Q: The target is a cupin 2 conserved barrel domain-containing protein from Microdochium: MSAPSLPAPQCVLSQNILPAPTCQNEPVVETTTQVLSVIDIPGLGGKVRRATVANTTVPANNDSALDTRANPGSGIVHPNGATVYYLDLAPRSSTPMHRTVSVDYLVVLDGSPTLVTPMGDFSVVDGEAKYTETVDTVIPRGSTVVQRGQLHAWQNRTDEWVRMVVVVVDAEPQFVEADGMRLELGEIWL

The starting design is a 63-residue minibinder: MSKRKLTAEQERELARLLEEGDFSESFEALFRAAGRAFGDPDLANDPVFRRNVRDFALRMAFS

Modelled complex:
Amino acid sequence: MSAPSLPAPQCVLSQNILPAPTCQNEPVVETTTQVLSVIDIPGLGGKVRRATVANTTVPANNDSALDTRANPGSGIVHPNGATVYYLDLAPRSSTPMHRTVSVDYLVVLDGSPTLVTPMGDFSVVDGEAKYTETVDTVIPRGSTVVQRGQLHAWQNRTDEWVRMVVVVVDAEPQFVEADGMRLELGEIWL
Amino acid sequence: MSKRKLTAEQERELARLLEEGDFSESFEALFRAAGRAFGDPDLANDPVFRRNVRDFALRMAFS
Repeated sequence: MSAPSLPAPQCVLSQNILPAPTCQNEPVVETTTQVLSVIDIPGLGGKVRRATVANTTVPANNDSALDTRANPGSGIVHPNGATVYYLDLAPRSSTPMHRTVSVDYLVVLDGSPTLVTPMGDFSVVDGEAKYTETVDTVIPRGSTVVQRGQLHAWQNRTDEWVRMVVVVVDAEPQFVEADGMRLELGEIWL
Repeated sequence: MSKRKLTAEQERELARLLEEGDFSESFEALFRAAGRAFGDPDLANDPVFRRNVRDFALRMAFS
């Protein structure tokens, strides 16, 4: 019997209500709770799910409406900004090995995922991985993780659902030197 | 020719399909829907098209 999925996460939104009332020089603050919409990531059998909190510029603009779109049009790496979301992994599930041009800050809220990264003879040729080994790093609940644009896959090797909160920040690309050429470490999905 | 990237118009249409449809089970239904939307159902069997569509869907969904 598989474990039930986690309940939809909640987001508490606290913001100024503008303009301030005519007899005051400070705005009223409104604090509300929203249940976020959980969606399945396409093609992964309903085993990888996300719930978007917000998309923001850097620096952020508190005068505009909060952008909570699950699909902001530019993808998960928001140009000159950040995307914040929850990521859920079903028992015994995996993401593809991939890279985005971003720095990602994660906190493990439920369960214990495994981070899978290349080791040694790992290469990518024409969008296909040519590698012999990977390294597994088991991440305990409560841990922070910083991903600096590295190839990785997330796996849940347990019988319980994993939940992480993720902040994906747009980053400048890294480069490697190969045969006297500078090659950009761009987005890739293996 | 088969190595061409998706056009901006094709990407907008794919984004619309992803927003309106449920493709959670597998990419196969998405490939077929995209082929139909682009007016060429045989694209669903083209490896380059399938790779481009899969990569787009994943880019839109997570890092």

How does it sit on the target?

A: The binder's loop around S24 forms backbone hydrogen bonds with the target's G43 to G46 loop. Helix 4 lies against target W189, and binder R59 makes a salt bridge with target E187. The binder's tail reaches toward target Y85 and H98. All structures and binding changes here are computed rather than measured, reflecting how a structure prediction model rates each variant's interface.

Q: What does M60Q, in the binder's helix 4, do?

A: It is expected to help, and this candidate becomes the baseline. Methionine rests against target G73 and G75. Glutamine stays against G73 and hydrogen bonds to its backbone, while its own backbone bonds to target R50. An amide plausibly suits this glycine-rich loop, where backbone groups are accessible.

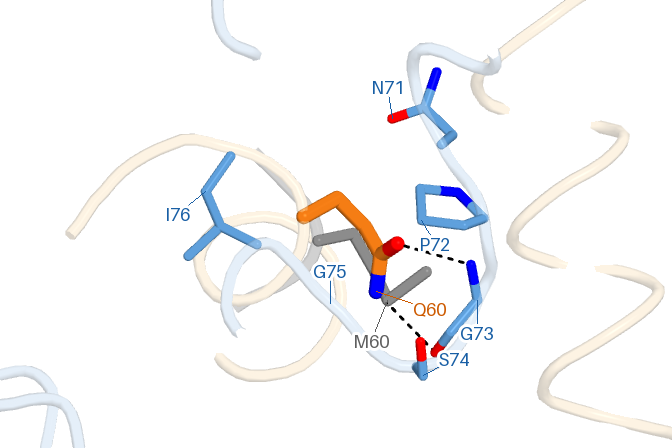
M60Q beside target N71 to I76, with the old side chain gray, the new one orange and target residues blue. The close-ups each come from a single predicted structure, whose polar contacts are dashed; the text goes by what most predictions agree on, which may be fewer bonds.

Q: And D55N, in the same helix?

A: Predicted affinity is lower, so D55 stays. Both side chains touch target W189, but binder R51 loses its hydrogen bond to the W189 backbone and gains one to target D126. Removing the negative charge may alter how this nearby arginine sits.

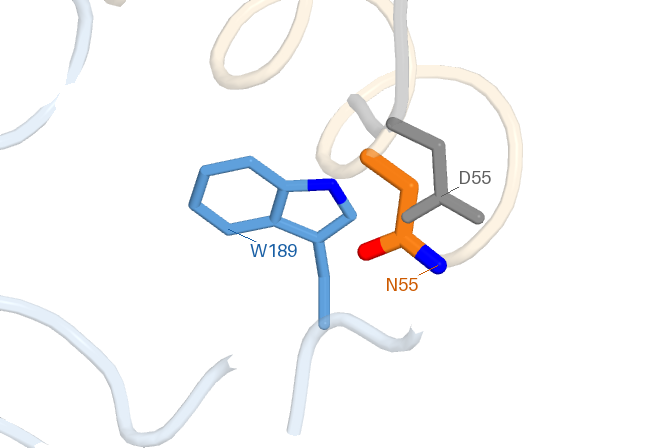
D55N beside target W189.

Q: How does F23Q, in the loop after helix 1, fare?

A: It is a far poorer predicted binder and is dropped. F23 makes a backbone hydrogen bond with target G43, whereas the glutamine candidate cannot be placed reliably on the target. The ring may support the loop's shape, but there are no trustworthy new contacts to compare.

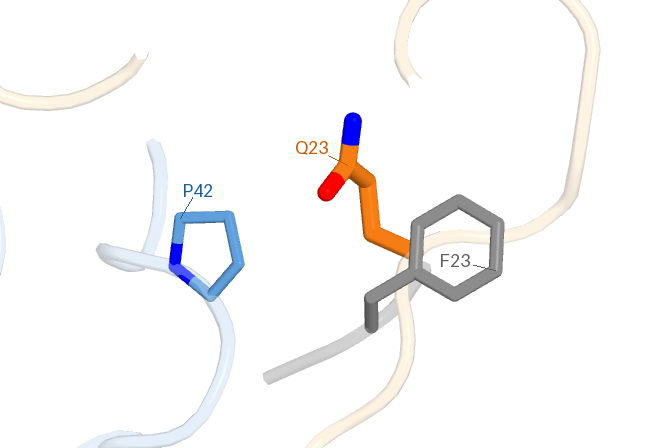
F23Q near target P42.

Q: What about its neighbor, with S24E?

A: This substitution is expected to hurt greatly, so serine remains. Serine's backbone bonds to target G43 through G46. Glutamate loses the G46 bond and puts a negative charge close to target D40, so repulsion probably compounds a poorer loop fit.

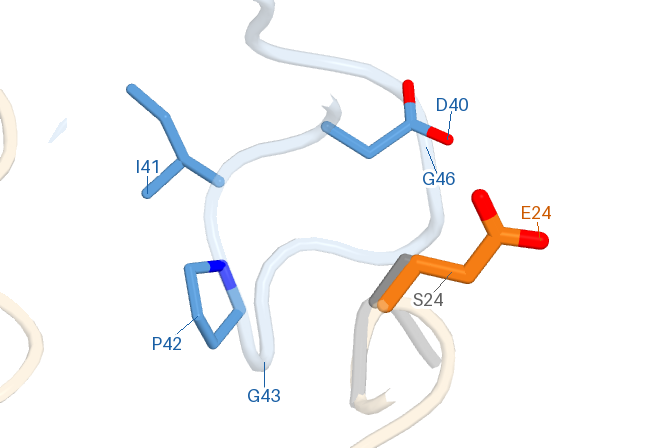
S24E with target D40 to G43 and G46.

Q: What happens with E25L, further along that loop?

A: Predicted affinity is essentially unchanged, and the baseline keeps E25. Glutamate only grazes target G43 and G45, and leucine only G45, apparently leaving little surface for a hydrophobic side chain to bury.

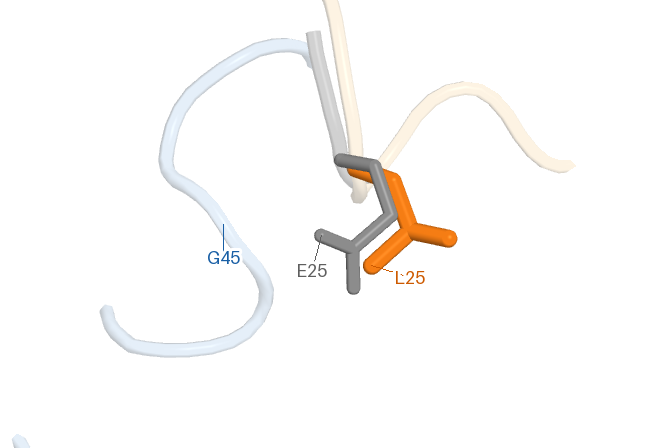
E25L near target G45.

Q: And A57I, in helix 4?

A: It is expected to make little difference and is not kept. Either residue touches target P42. Binder Q60 trades its hydrogen bond to target G73 for one to G75, so the added bulk seems to reshuffle contacts without net benefit.

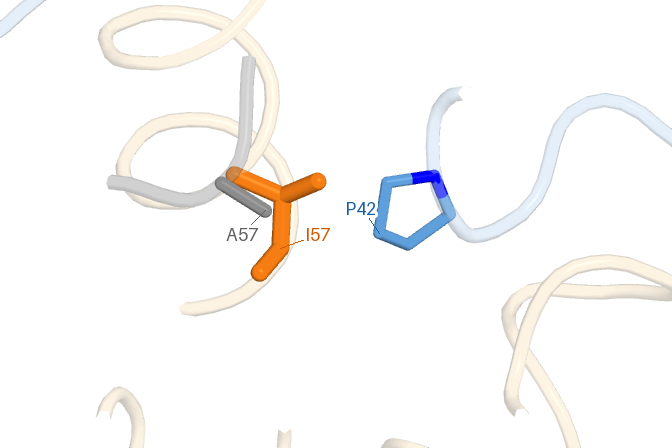
A57I beside target P42.

Q: What does F62I do in the binder's tail?

A: It gives a better predicted binder and joins M60Q in the baseline. Isoleucine retains phenylalanine's contacts with target I41, T95 and H98, gives up Y85, P96 and W189, and reaches L87 on a strand. Binder R59 also gains contact with W189. A smaller aliphatic side chain may fit this pocket more comfortably than a ring.

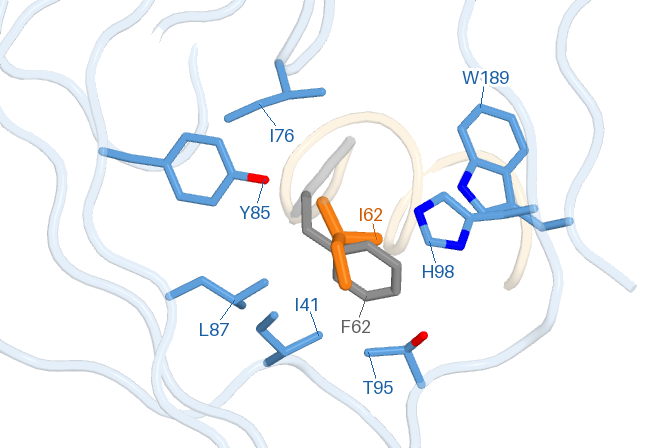
F62I among target I41, Y85, L87, T95, H98 and W189.

Q: How about D42A, in the binder's helix 3?

A: Predicted binding stays about level, so D42 is retained. Neither residue makes lasting contact with the target, which likely explains the indifference.

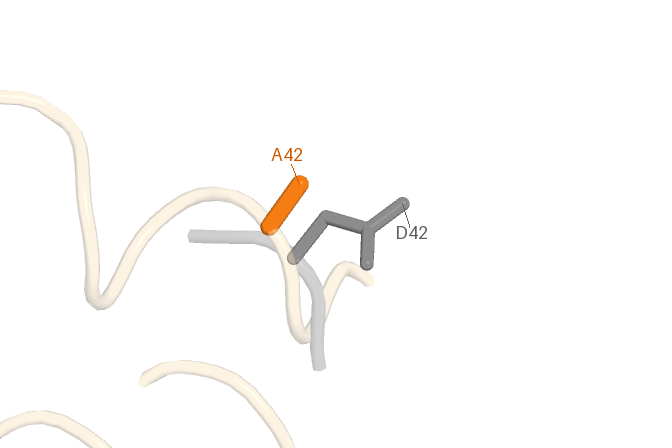
D42A, with no target residue close enough to be drawn.

Q: And A15V, in helix 1?

A: Predicted affinity is higher, and valine is carried forward. Alanine merely brushes target N71 and G73, while valine settles against N71, as do binder E19 and Q60. The extra methyl groups seem to fill a small gap beside this target loop.

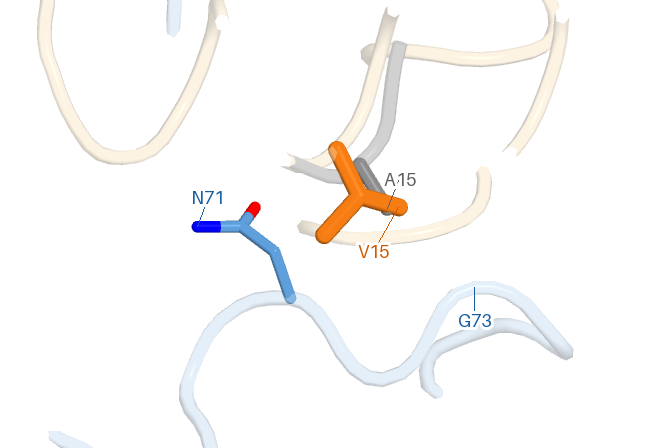
A15V beside target N71 and G73.

Q: What does the same exchange do in helix 4, as A61V?

A: There it is expected to hurt, so alanine stays. Valine keeps alanine's contacts with target I41 and R50 and adds P42, but binder R59 loses touch with target G75. The space may already be full, so that extra bulk nudges the helix.

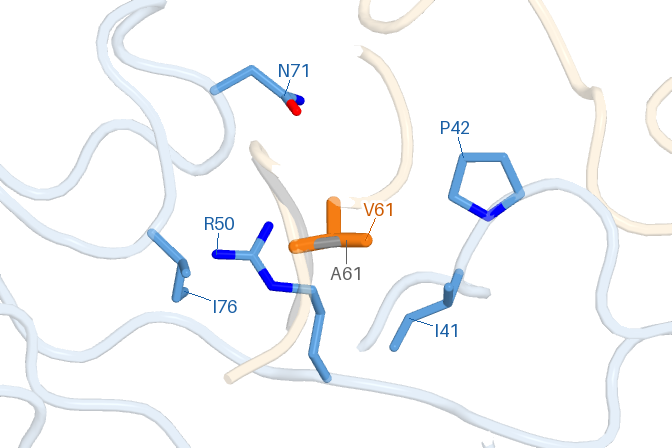
A61V among target I41, P42, R50, N71 and I76.

Q: Back in the binder's loop, how does S24I fare?

A: This candidate is a poorer predicted binder and is set aside. In the current baseline, serine also hydrogen bonds to target D40. Isoleucine lies against D40 and G45 but has no hydroxyl to make that bond, and the backbone bond to target G46 disappears too.

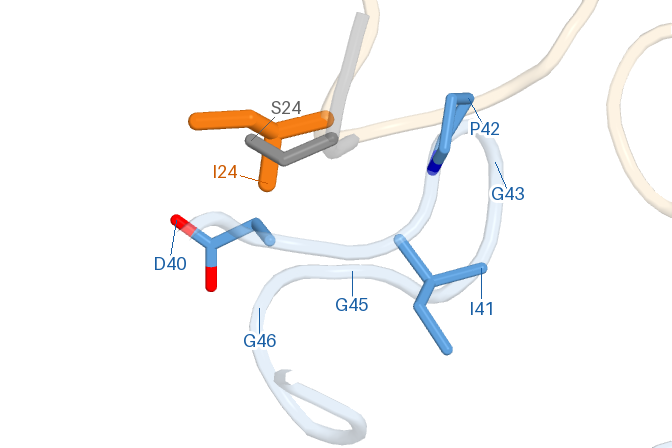
S24I with target D40 to G43, G45 and G46.

Q: What about reversing a charge with E25R?

A: It is expected neither to help nor to hurt, and the baseline stands. Glutamate skims target G43 and G45, and arginine just skims G45. With negative, hydrophobic and positive residues faring alike, this side chain appears to contribute little.

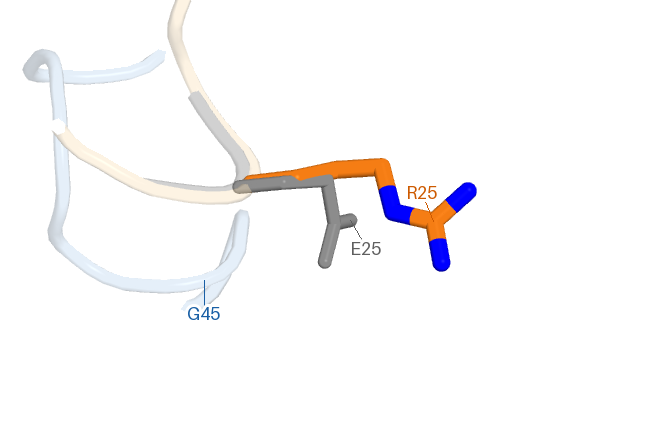
E25R near target G45.

Q: And I62L, in the tail?

A: The two are comparable predicted binders, so isoleucine remains. Leucine keeps the contacts with target I41, L87, T95 and H98 and adds P96. Both aliphatic residues reach L87, unlike phenylalanine, suggesting that this chemistry matters more than where the side chain branches.

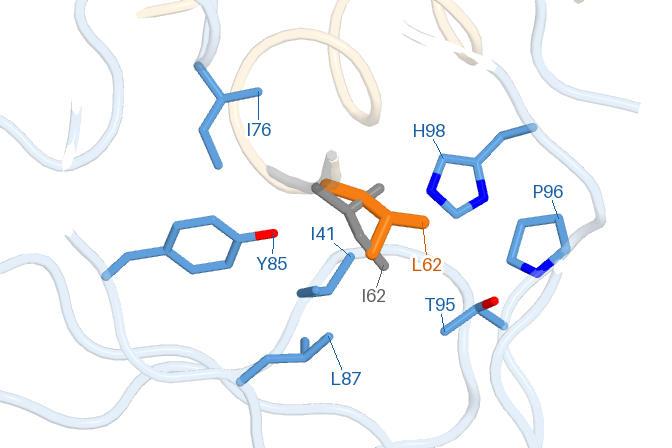
I62L among target I41, L87, T95, P96 and H98.

Q: What of the opposite swap, L58I, in helix 4?

A: Predicted affinity is much lower, and leucine is kept. Both residues touch target W189, so the local contacts do not explain the size of the drop. Elsewhere, binder E19, S24 and A57 lose their respective contacts with target N71, G46 and P42. Branching next to the helix backbone might shift how the whole binder sits.

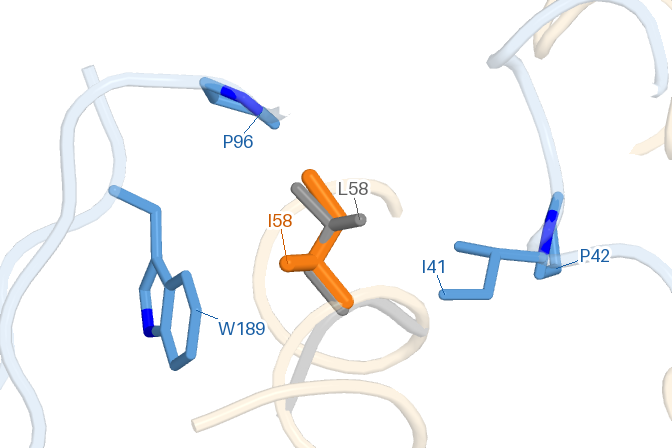
L58I with target I41, P42, P96 and W189.

Q: How does the loop substitution S24L compare with the baseline?

A: It is expected to hurt and is not adopted. Leucine touches target D40, G45 and G46 but forfeits serine's hydrogen bonds to D40 and the G46 backbone. Glutamate, isoleucine and leucine all lose that G46 bond, which suggests that close pairing of the loops needs a small residue.

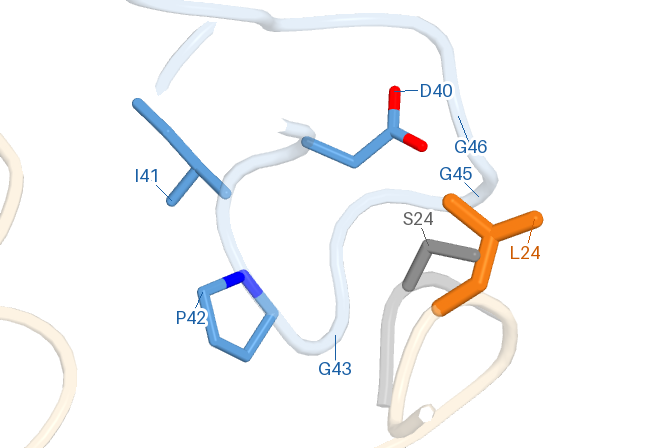
S24L with target D40 to G43, G45 and G46.

Q: And R54A, in helix 4?

A: The result is a poorer predicted binder, so arginine stays. R54 lies against target W189 and hydrogen bonds to the backbone of W189 and L190, while alanine has no persistent target contact. Arginine's reach and hydrogen bond donors probably help secure the end of the target chain.

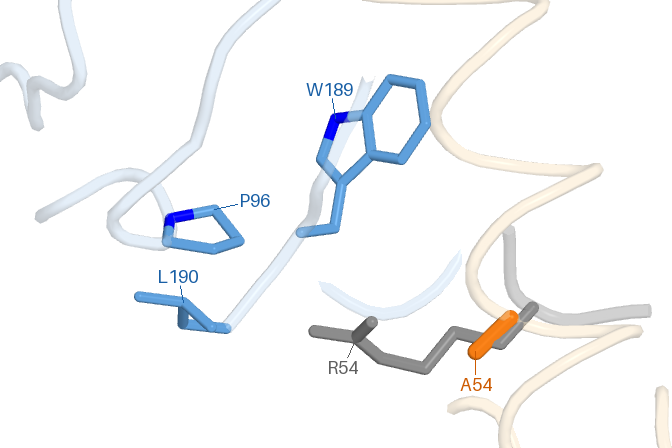
R54A near target P96, W189 and L190.

Q: Which design comes out best overall?

A: The candidate combining A15V, M60Q and F62I is a far better predicted binder than the start, with a confidently modelled interface. Its sequence is: MSKRKLTAEQERELVRLLEEGDFSESFEALFRAAGRAFGDPDLANDPVFRRNVRDFALRQAIS

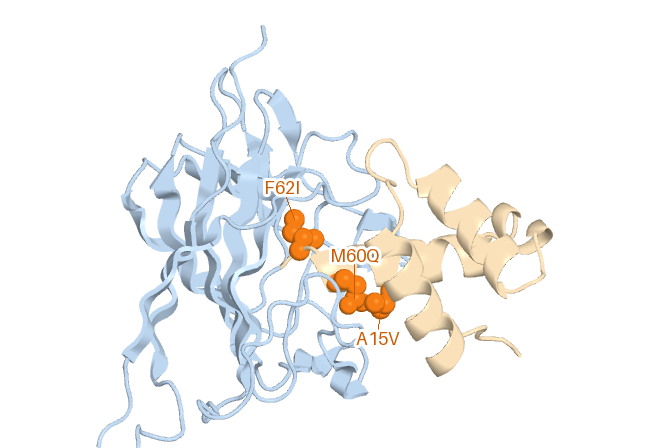
The whole final complex, with the target pale blue, the binder pale orange and the side chains of A15V, M60Q and F62I as orange spheres.

Q: What does this target want from a binder?

A: The predictions favor a binder that hydrogen bonds to the backbone of the target's loops and fills the spaces between them with closely sized side chains. In the binder's loop, that means a small, polar serine at 24, pairing with target G43 to G46 and D40, next to phenylalanine at 23. In helix 1, valine at 15 suits target N71.

Along helix 4, they favor arginine at 54, aspartate at 55 and leucine at 58 around target W189, glutamine at 60 against target G73 and G75, and a small alanine at 61. In the tail, isoleucine or leucine at 62 fits the pocket by target I41 and L87. Binder R59 pairs with target E187, and binder S63 hydrogen bonds to target Y85, H98, D104 and H152, though no substitution tests either position.

The predictions argue against bulk or negative charge at binder position 24, glutamine at 23, shortening R54, asparagine at 55, and side chains that branch near the backbone at 58 or 61. Binder positions 25, 42 and 57 tolerate the substitutions tried, with no expected gain.